Engineer: The target is 50S ribosomal protein L6 from Neorickettsia: MSRVGESSIDISGLDCSFERSTGVVRFSSGEVSVSHSLPGGIFCEVSAGRIQLSAEDDSMSMLLGLHRSLLNNIACGLRKKFQRRLVLNGVGYKAEVRGRYLILYLGYTHNIKYFIFDAVSITAVKPTELLVESSDKHVLGLVVSDLCSLRRYDPYKGKGIFPSDVVMPRKEAKKK

The starting minibinder is: DELEDLRINLRMAGKIIKYQIRKLEEFIEAALKNGSGNIREAIEFIKQKMEKIKKTIEEYEKLADRVYELEKELRKQ

Modelled complex:
Amino acid sequence: MSRVGESSIDISGLDCSFERSTGVVRFSSGEVSVSHSLPGGIFCEVSAGRIQLSAEDDSMSMLLGLHRSLLNNIACGLRKKFQRRLVLNGVGYKAEVRGRYLILYLGYTHNIKYFIFDAVSITAVKPTELLVESSDKHVLGLVVSDLCSLRRYDPYKGKGIFPSDVVMPRKEAKKK
Amino acid sequence: DELEDLRINLRMAGKIIKYQIRKLEEFIEAALKNGSGNIREAIEFIKQKMEKIKKTIEEYEKLADRVYELEKELRKQ
């Protein structure tokens, strides 16, 4: 008699649990946790990176669809990766993604090939701007810090690799 | 040069692996502390986390293989 809801909800990369006694579904990603209460007669099954909702009877079909949409919105919001934008500032500084490598042109005698691990996503929004994303905030921080260390910010010339959302101090050289 | 790039990449692979293992340990400790949860769900999450660790180890191995190949080529010079 149970009615299986619409397509299952993708929760890949999320920790998810359902407590039958309370009807509460809990999602977590890193330190972020969100709970949602299901009304009586609606049940949740959590399996292998997916959630499937079901209802006690057909009279609950609209309520089933509503709560499926609400849970999907929560899951989609949590699957939104942590991200950081990096700026490459300097004459001839640029970056491009080739296969599994980020190729960095930083004024050295050779171009740096930085491996892009599966735990992180790096895209060149522009040749001078990188978007780094990860489902894990700590992994994001490790990679961002590593990339910035390849060419440390120079406050006199304003050159280097640095986050776009941080105000980088400038030191002015005397000029006439 | 390419060897220095590989060294940087291998160090990062190692950091990611260590962190992924730490997160798995934290999950296991939290599951044990909370007691009864669904054991099947906990095992599935552990398997998921282990697959991520295996993926990063595979990436590490590819980089290490490249180091071996490059050192072999340099010895022929």

Analyst: All structures and changes in binding here are predictions, not measurements.

Engineer: The first round gives the binder Leu10Ala, Ala30Ser and Lys72Glu. What happens?

Analyst: It ranks worse than the starting design, which remains the incumbent. None of the original residues touches the target consistently, and the variant cannot be placed reliably, so contacts don't explain the loss.

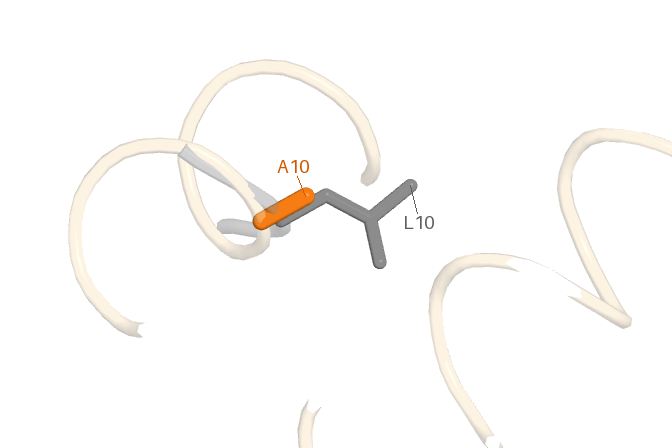
Binder Leu10Ala, with no target residue near enough to draw; close-ups show old side chains gray, new ones orange and target residues blue. In every panel, a dashed line is a polar contact in that particular model; the discussion ignores those that don't recur across predictions.

Engineer: What about Met12Leu with Phe45Arg?

Analyst: Computed binding goes down. Met12, in the binder's first helix, rests against target Phe117, Leu142, Val143 and Asp146, while binder Phe45 has no lasting contact. Branched leucine may fit this largely hydrophobic patch less well than flexible methionine, but the variant's placement is uncertain and neither substitution is isolated.

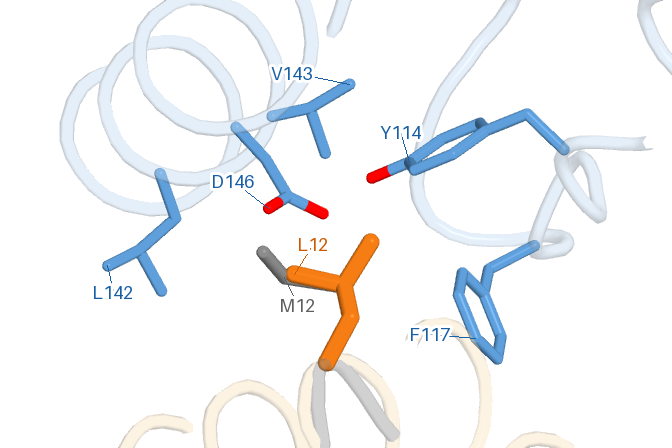
Met12Leu, overlaid on the earlier pose, near target Phe117, Leu142, Val143 and Asp146.

Engineer: And Asp5Thr, Asn9Phe and Gln20Phe?

Analyst: That underperforms in silico, with no dependable pose. Binder Asp5 hydrogen-bonds to target His110 and the Lys113 backbone, and binder Asn9 to the target backbone at Lys113 and Phe115. Binder Gln20 only grazes target Ala119. Phenylalanine's side chain cannot make asparagine's hydrogen bonds, which may contribute.

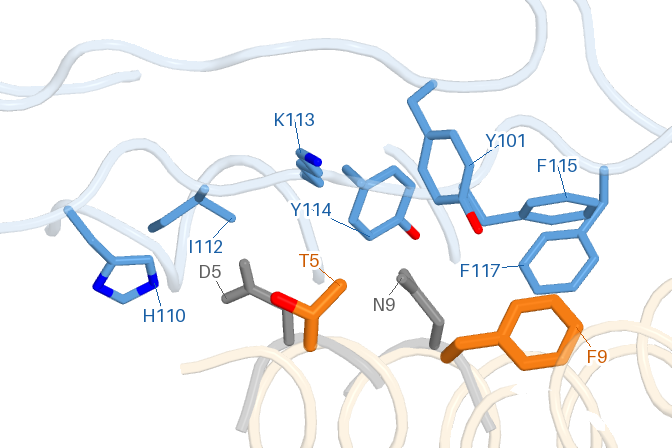
Asn9Phe and Asp5Thr, overlaid on the earlier pose, near target His110, Lys113 and Phe115.

Engineer: How do Asp5Glu, Glu41Arg and Leu63Gln fare?

Analyst: They rank far worse, and the new contacts are uncertain. Leu63, in the binder's second helix, lies against target Phe115 and Phe117, which probably suit polar glutamine poorly. A longer side chain could also disrupt binder Asp5's hydrogen bonds. Binder Glu41 has no stable partner in the incumbent.

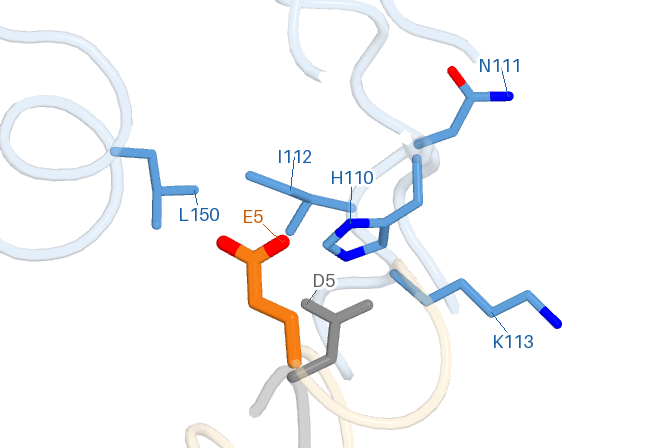
Asp5Glu, overlaid on the earlier pose, near target His110, Ile112 and Lys113.

Engineer: What do Asp1Glu and Glu59Arg do?

Analyst: The modelled interaction gets much weaker, leaving no trustworthy pose. Binder Asp1 has a backbone hydrogen bond with target His110. Binder Glu59 forms a salt bridge with target Arg100, contacts Phe115 and Phe117, and hydrogen-bonds to the Asp118 backbone. Reversing its charge beside that arginine is a plausible cause.

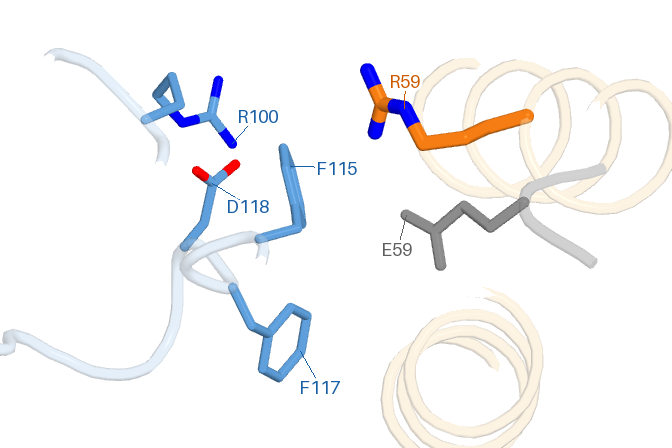
Glu59Arg with target Arg100, Phe115, Phe117 and Asp118.

Engineer: Next come Asp5Ser, Ile8Leu and Glu41Arg.

Analyst: The set is predicted to be deleterious. Binder Ile8 only skims target Tyr114, Asp146 and Leu150, and binder Glu41 is unengaged. Serine may be too short to keep binder Asp5's hydrogen bonds, although the variant's position is too uncertain to tell.

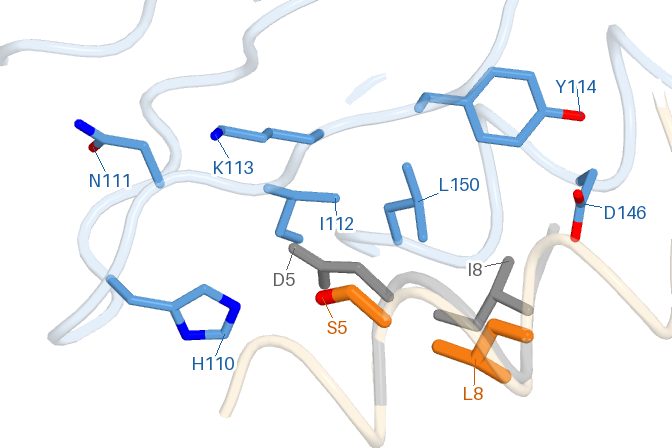
Asp5Ser and Ile8Leu, overlaid on the earlier pose, near target His110, Lys113 and Tyr114.

Engineer: What about Ala31Val with Phe45Arg?

Analyst: This outperforms the starting design in silico and becomes the incumbent. Neither position holds a target contact before or after, so the interface offers no explanation. Since Phe45Arg is tolerated here, Met12Leu looks more responsible for the second round's loss.

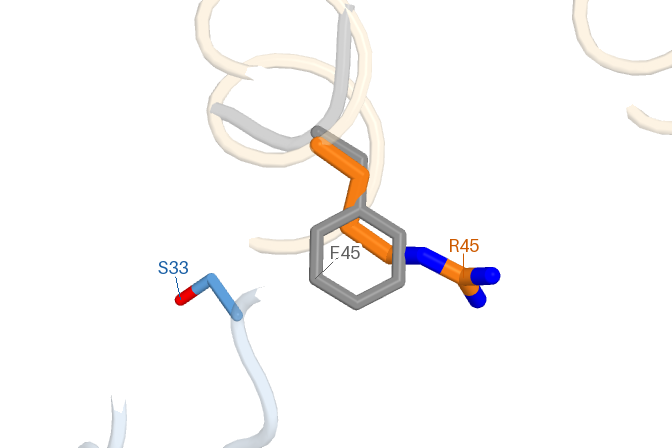
Phe45Arg near target Ser33, with the old binder overlaid on the new pose.

Engineer: And adding Glu44Ser and Lys55Arg?

Analyst: They are predicted to be neutral and are not kept. Binder Lys55 leans on target Asp118, near the like-charged target Arg100. Arginine makes a salt bridge with that aspartate, without evident net benefit. Binder position 44 stays unengaged.

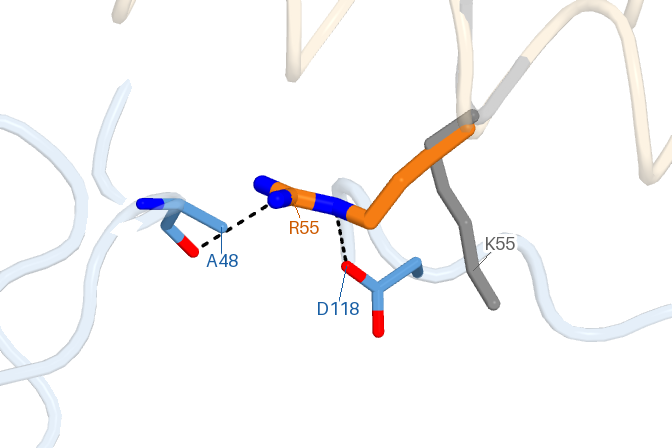
Lys55Arg near target Ala48 and Asp118, with the old binder overlaid on the new pose.

Engineer: How about Asp1Phe, Lys49Ala and Leu63Arg?

Analyst: Computed binding drops sharply, and no reliable pose emerges. Binder Asp1's bond with target His110 involves backbone, and binder Lys49 has no regular partner. Leu63Arg would put a charge against target Phe115 and Phe117, so lost hydrophobic packing is again a suspect.

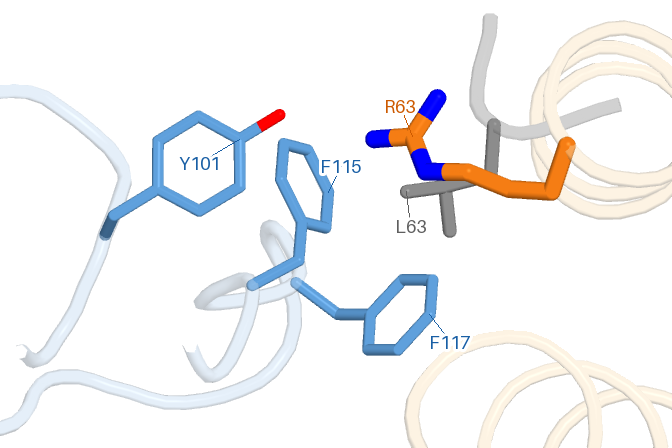
Leu63Arg with target Tyr101, Phe115 and Phe117.

Engineer: What follows from Ile8Asn, Glu44Ser and Lys76Arg?

Analyst: The modelled interaction gets stronger, and all three join the incumbent. Binder position 8 gives up its contact with target Tyr114, while the other two stay off the interface. The binder shifts, and its Lys23 gains a salt bridge with target Asp136. That repositioning may help, but no single substitution can take credit.

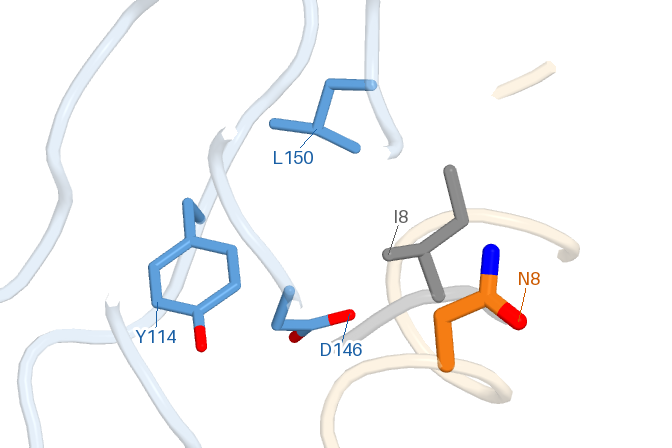
Ile8Asn with target Tyr114, Asp146 and Leu150.

Engineer: And Gln48Asn with Tyr68Lys?

Analyst: Computed binding goes up, so both are carried forward. Binder Gln48 only brushes target Ser33 and Val34, whereas asparagine, in a shifted pose, hydrogen-bonds to the target's Cys16 backbone. The shorter amide may suit that strand, though Tyr68Lys could contribute without any persistent contact.

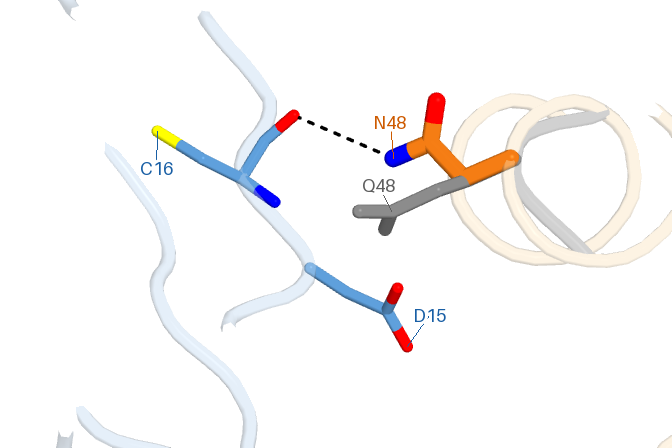
Gln48Asn near target Asp15 and Cys16, with the old binder overlaid on the new pose.

Engineer: What about Glu41Lys, Arg45Met and Leu63Gln?

Analyst: The variant ranks far worse and cannot be placed with confidence. In the incumbent, Glu41 now forms a salt bridge with target Arg26, which lysine would probably repel. Binder Leu63 contacts target Phe115, while binder Arg45 scarcely reaches target Asp15 and Ser28. Charge reversal and lost packing could both matter.

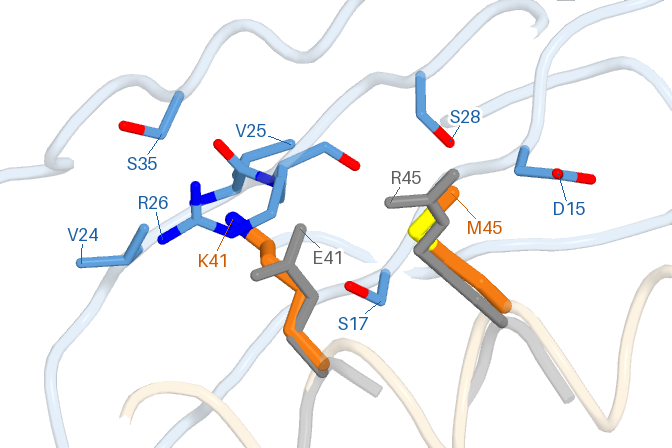
Glu41Lys and Arg45Met, overlaid on the earlier pose, near target Asp15, Arg26 and Ser28.

Engineer: How do Asn9Leu and Ile16Leu do?

Analyst: They underperform in silico. Binder Leu9 touches target Tyr114, Phe115 and Phe117 but loses asparagine's bonds to the target backbone, and binder Asp5 loses its bond to target Lys113. Binder Leu16 keeps target Phe117 and adds Val139. Extra hydrophobic contact apparently cannot replace those hydrogen bonds.

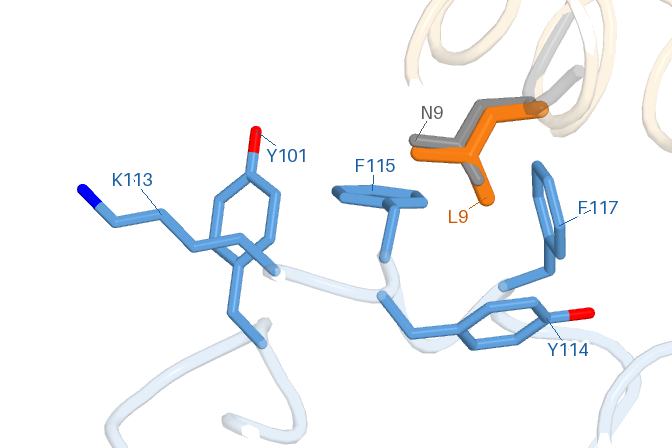
Asn9Leu with target Lys113, Tyr114, Phe115 and Phe117.

Engineer: And Lys55Arg with Val67Leu?

Analyst: That ranks about the same, so the incumbent stays. Arginine again forms a salt bridge with target Asp118, and binder position 67 remains off the interface. The cost of taking the charges out of water may offset their attraction.

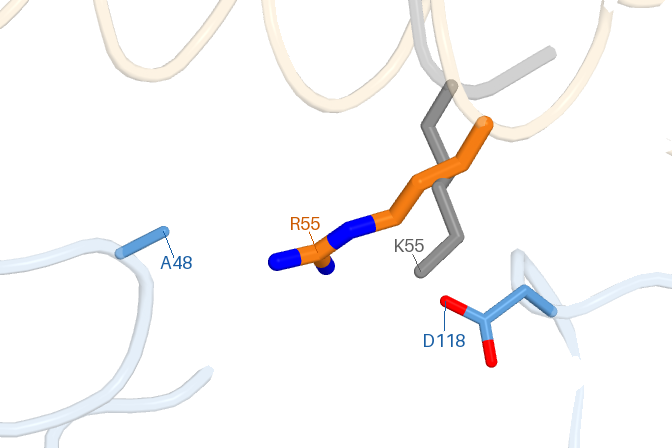
Lys55Arg with target Ala48 and Asp118.

Engineer: What do Ala13Ser, Ile16Leu and Glu41Ala give?

Analyst: A much weaker modelled interaction. Binder positions 13 and 16 still touch target Phe117, and the leucine adds target Val139, but Glu41Ala removes the salt bridge with target Arg26, and the pose moves. The lost pairing is a likely contributor, though the other substitutions may also cost something.

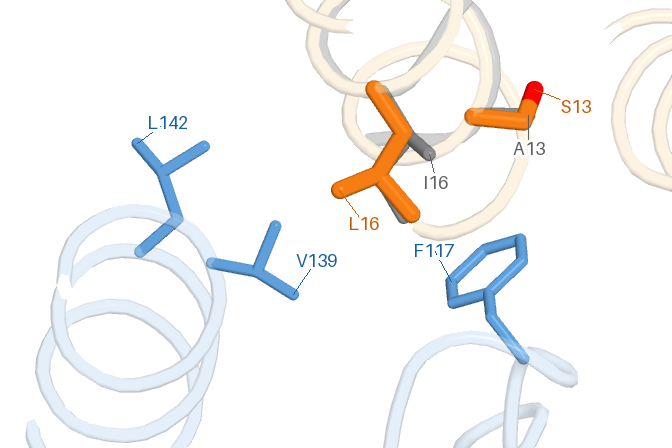
Ile16Leu and Ala13Ser with target Phe117, Val139 and Leu142.

Engineer: And Glu2Gln with Glu41Asn?

Analyst: The pair is predicted to be strongly deleterious. Binder Glu2 loses its salt bridge with target Lys113, binder Glu41 loses its own with target Arg26, and the binder shifts. Neither neutral amide keeps a steady contact, suggesting that charge matters at one or both sites.

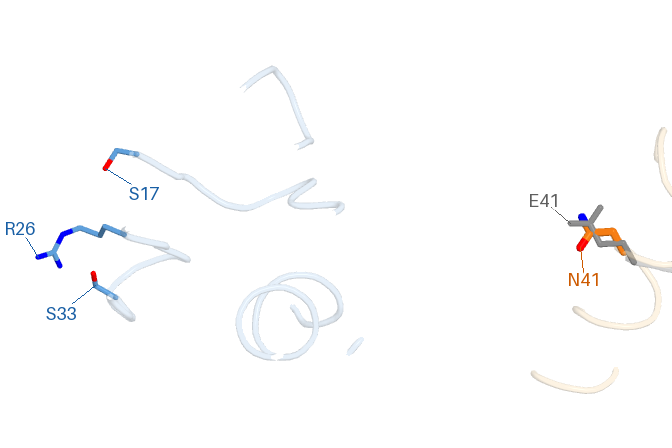
Glu41Asn with target Ser17, Arg26 and Ser33.

Engineer: Which design is best overall?

Analyst: The incumbent from round eleven, which ranks far better than the start and has a confidently predicted interface. It carries Ile8Asn, Ala31Val, Glu44Ser, Phe45Arg, Gln48Asn, Tyr68Lys and Lys76Arg: DELEDLRNNLRMAGKIIKYQIRKLEEFIEAVLKNGSGNIREAISRIKNKMEKIKKTIEEYEKLADRVKELEKELRRQ

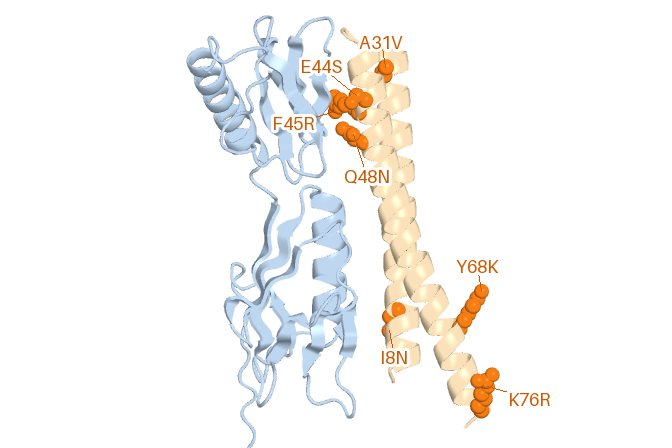
The final complex, with the target pale blue, the binder pale orange and side chains that differ from the start as orange spheres.

Engineer: So what does this target want from a binder?

Analyst: The predictions favor nonpolar side chains over target Phe115 and Phe117, supplied by binder Met12, Ala13, Ile16 and Leu63, with binder Tyr19 against target Asp136, His138 and Val139. They favor short polar side chains where target backbone is available: binder Asp5 and Asn9 along target Lys113 and Phe115, and binder Asn48 at target Cys16.

Complementary charges complete the modelled interface. Binder Glu2, Glu41 and Glu59 meet target Lys113, Arg26 and Arg100, respectively, while binder Arg40 and Lys49 meet target Glu19 and Asp15.

Because every round combines substitutions, individual roles remain inferences. Still, the predictions argue against making binder position 63 polar or position 9 hydrophobic, replacing Asp5 or Met12, and removing or reversing those glutamate charges. An added salt bridge at binder position 55 brings no predicted gain.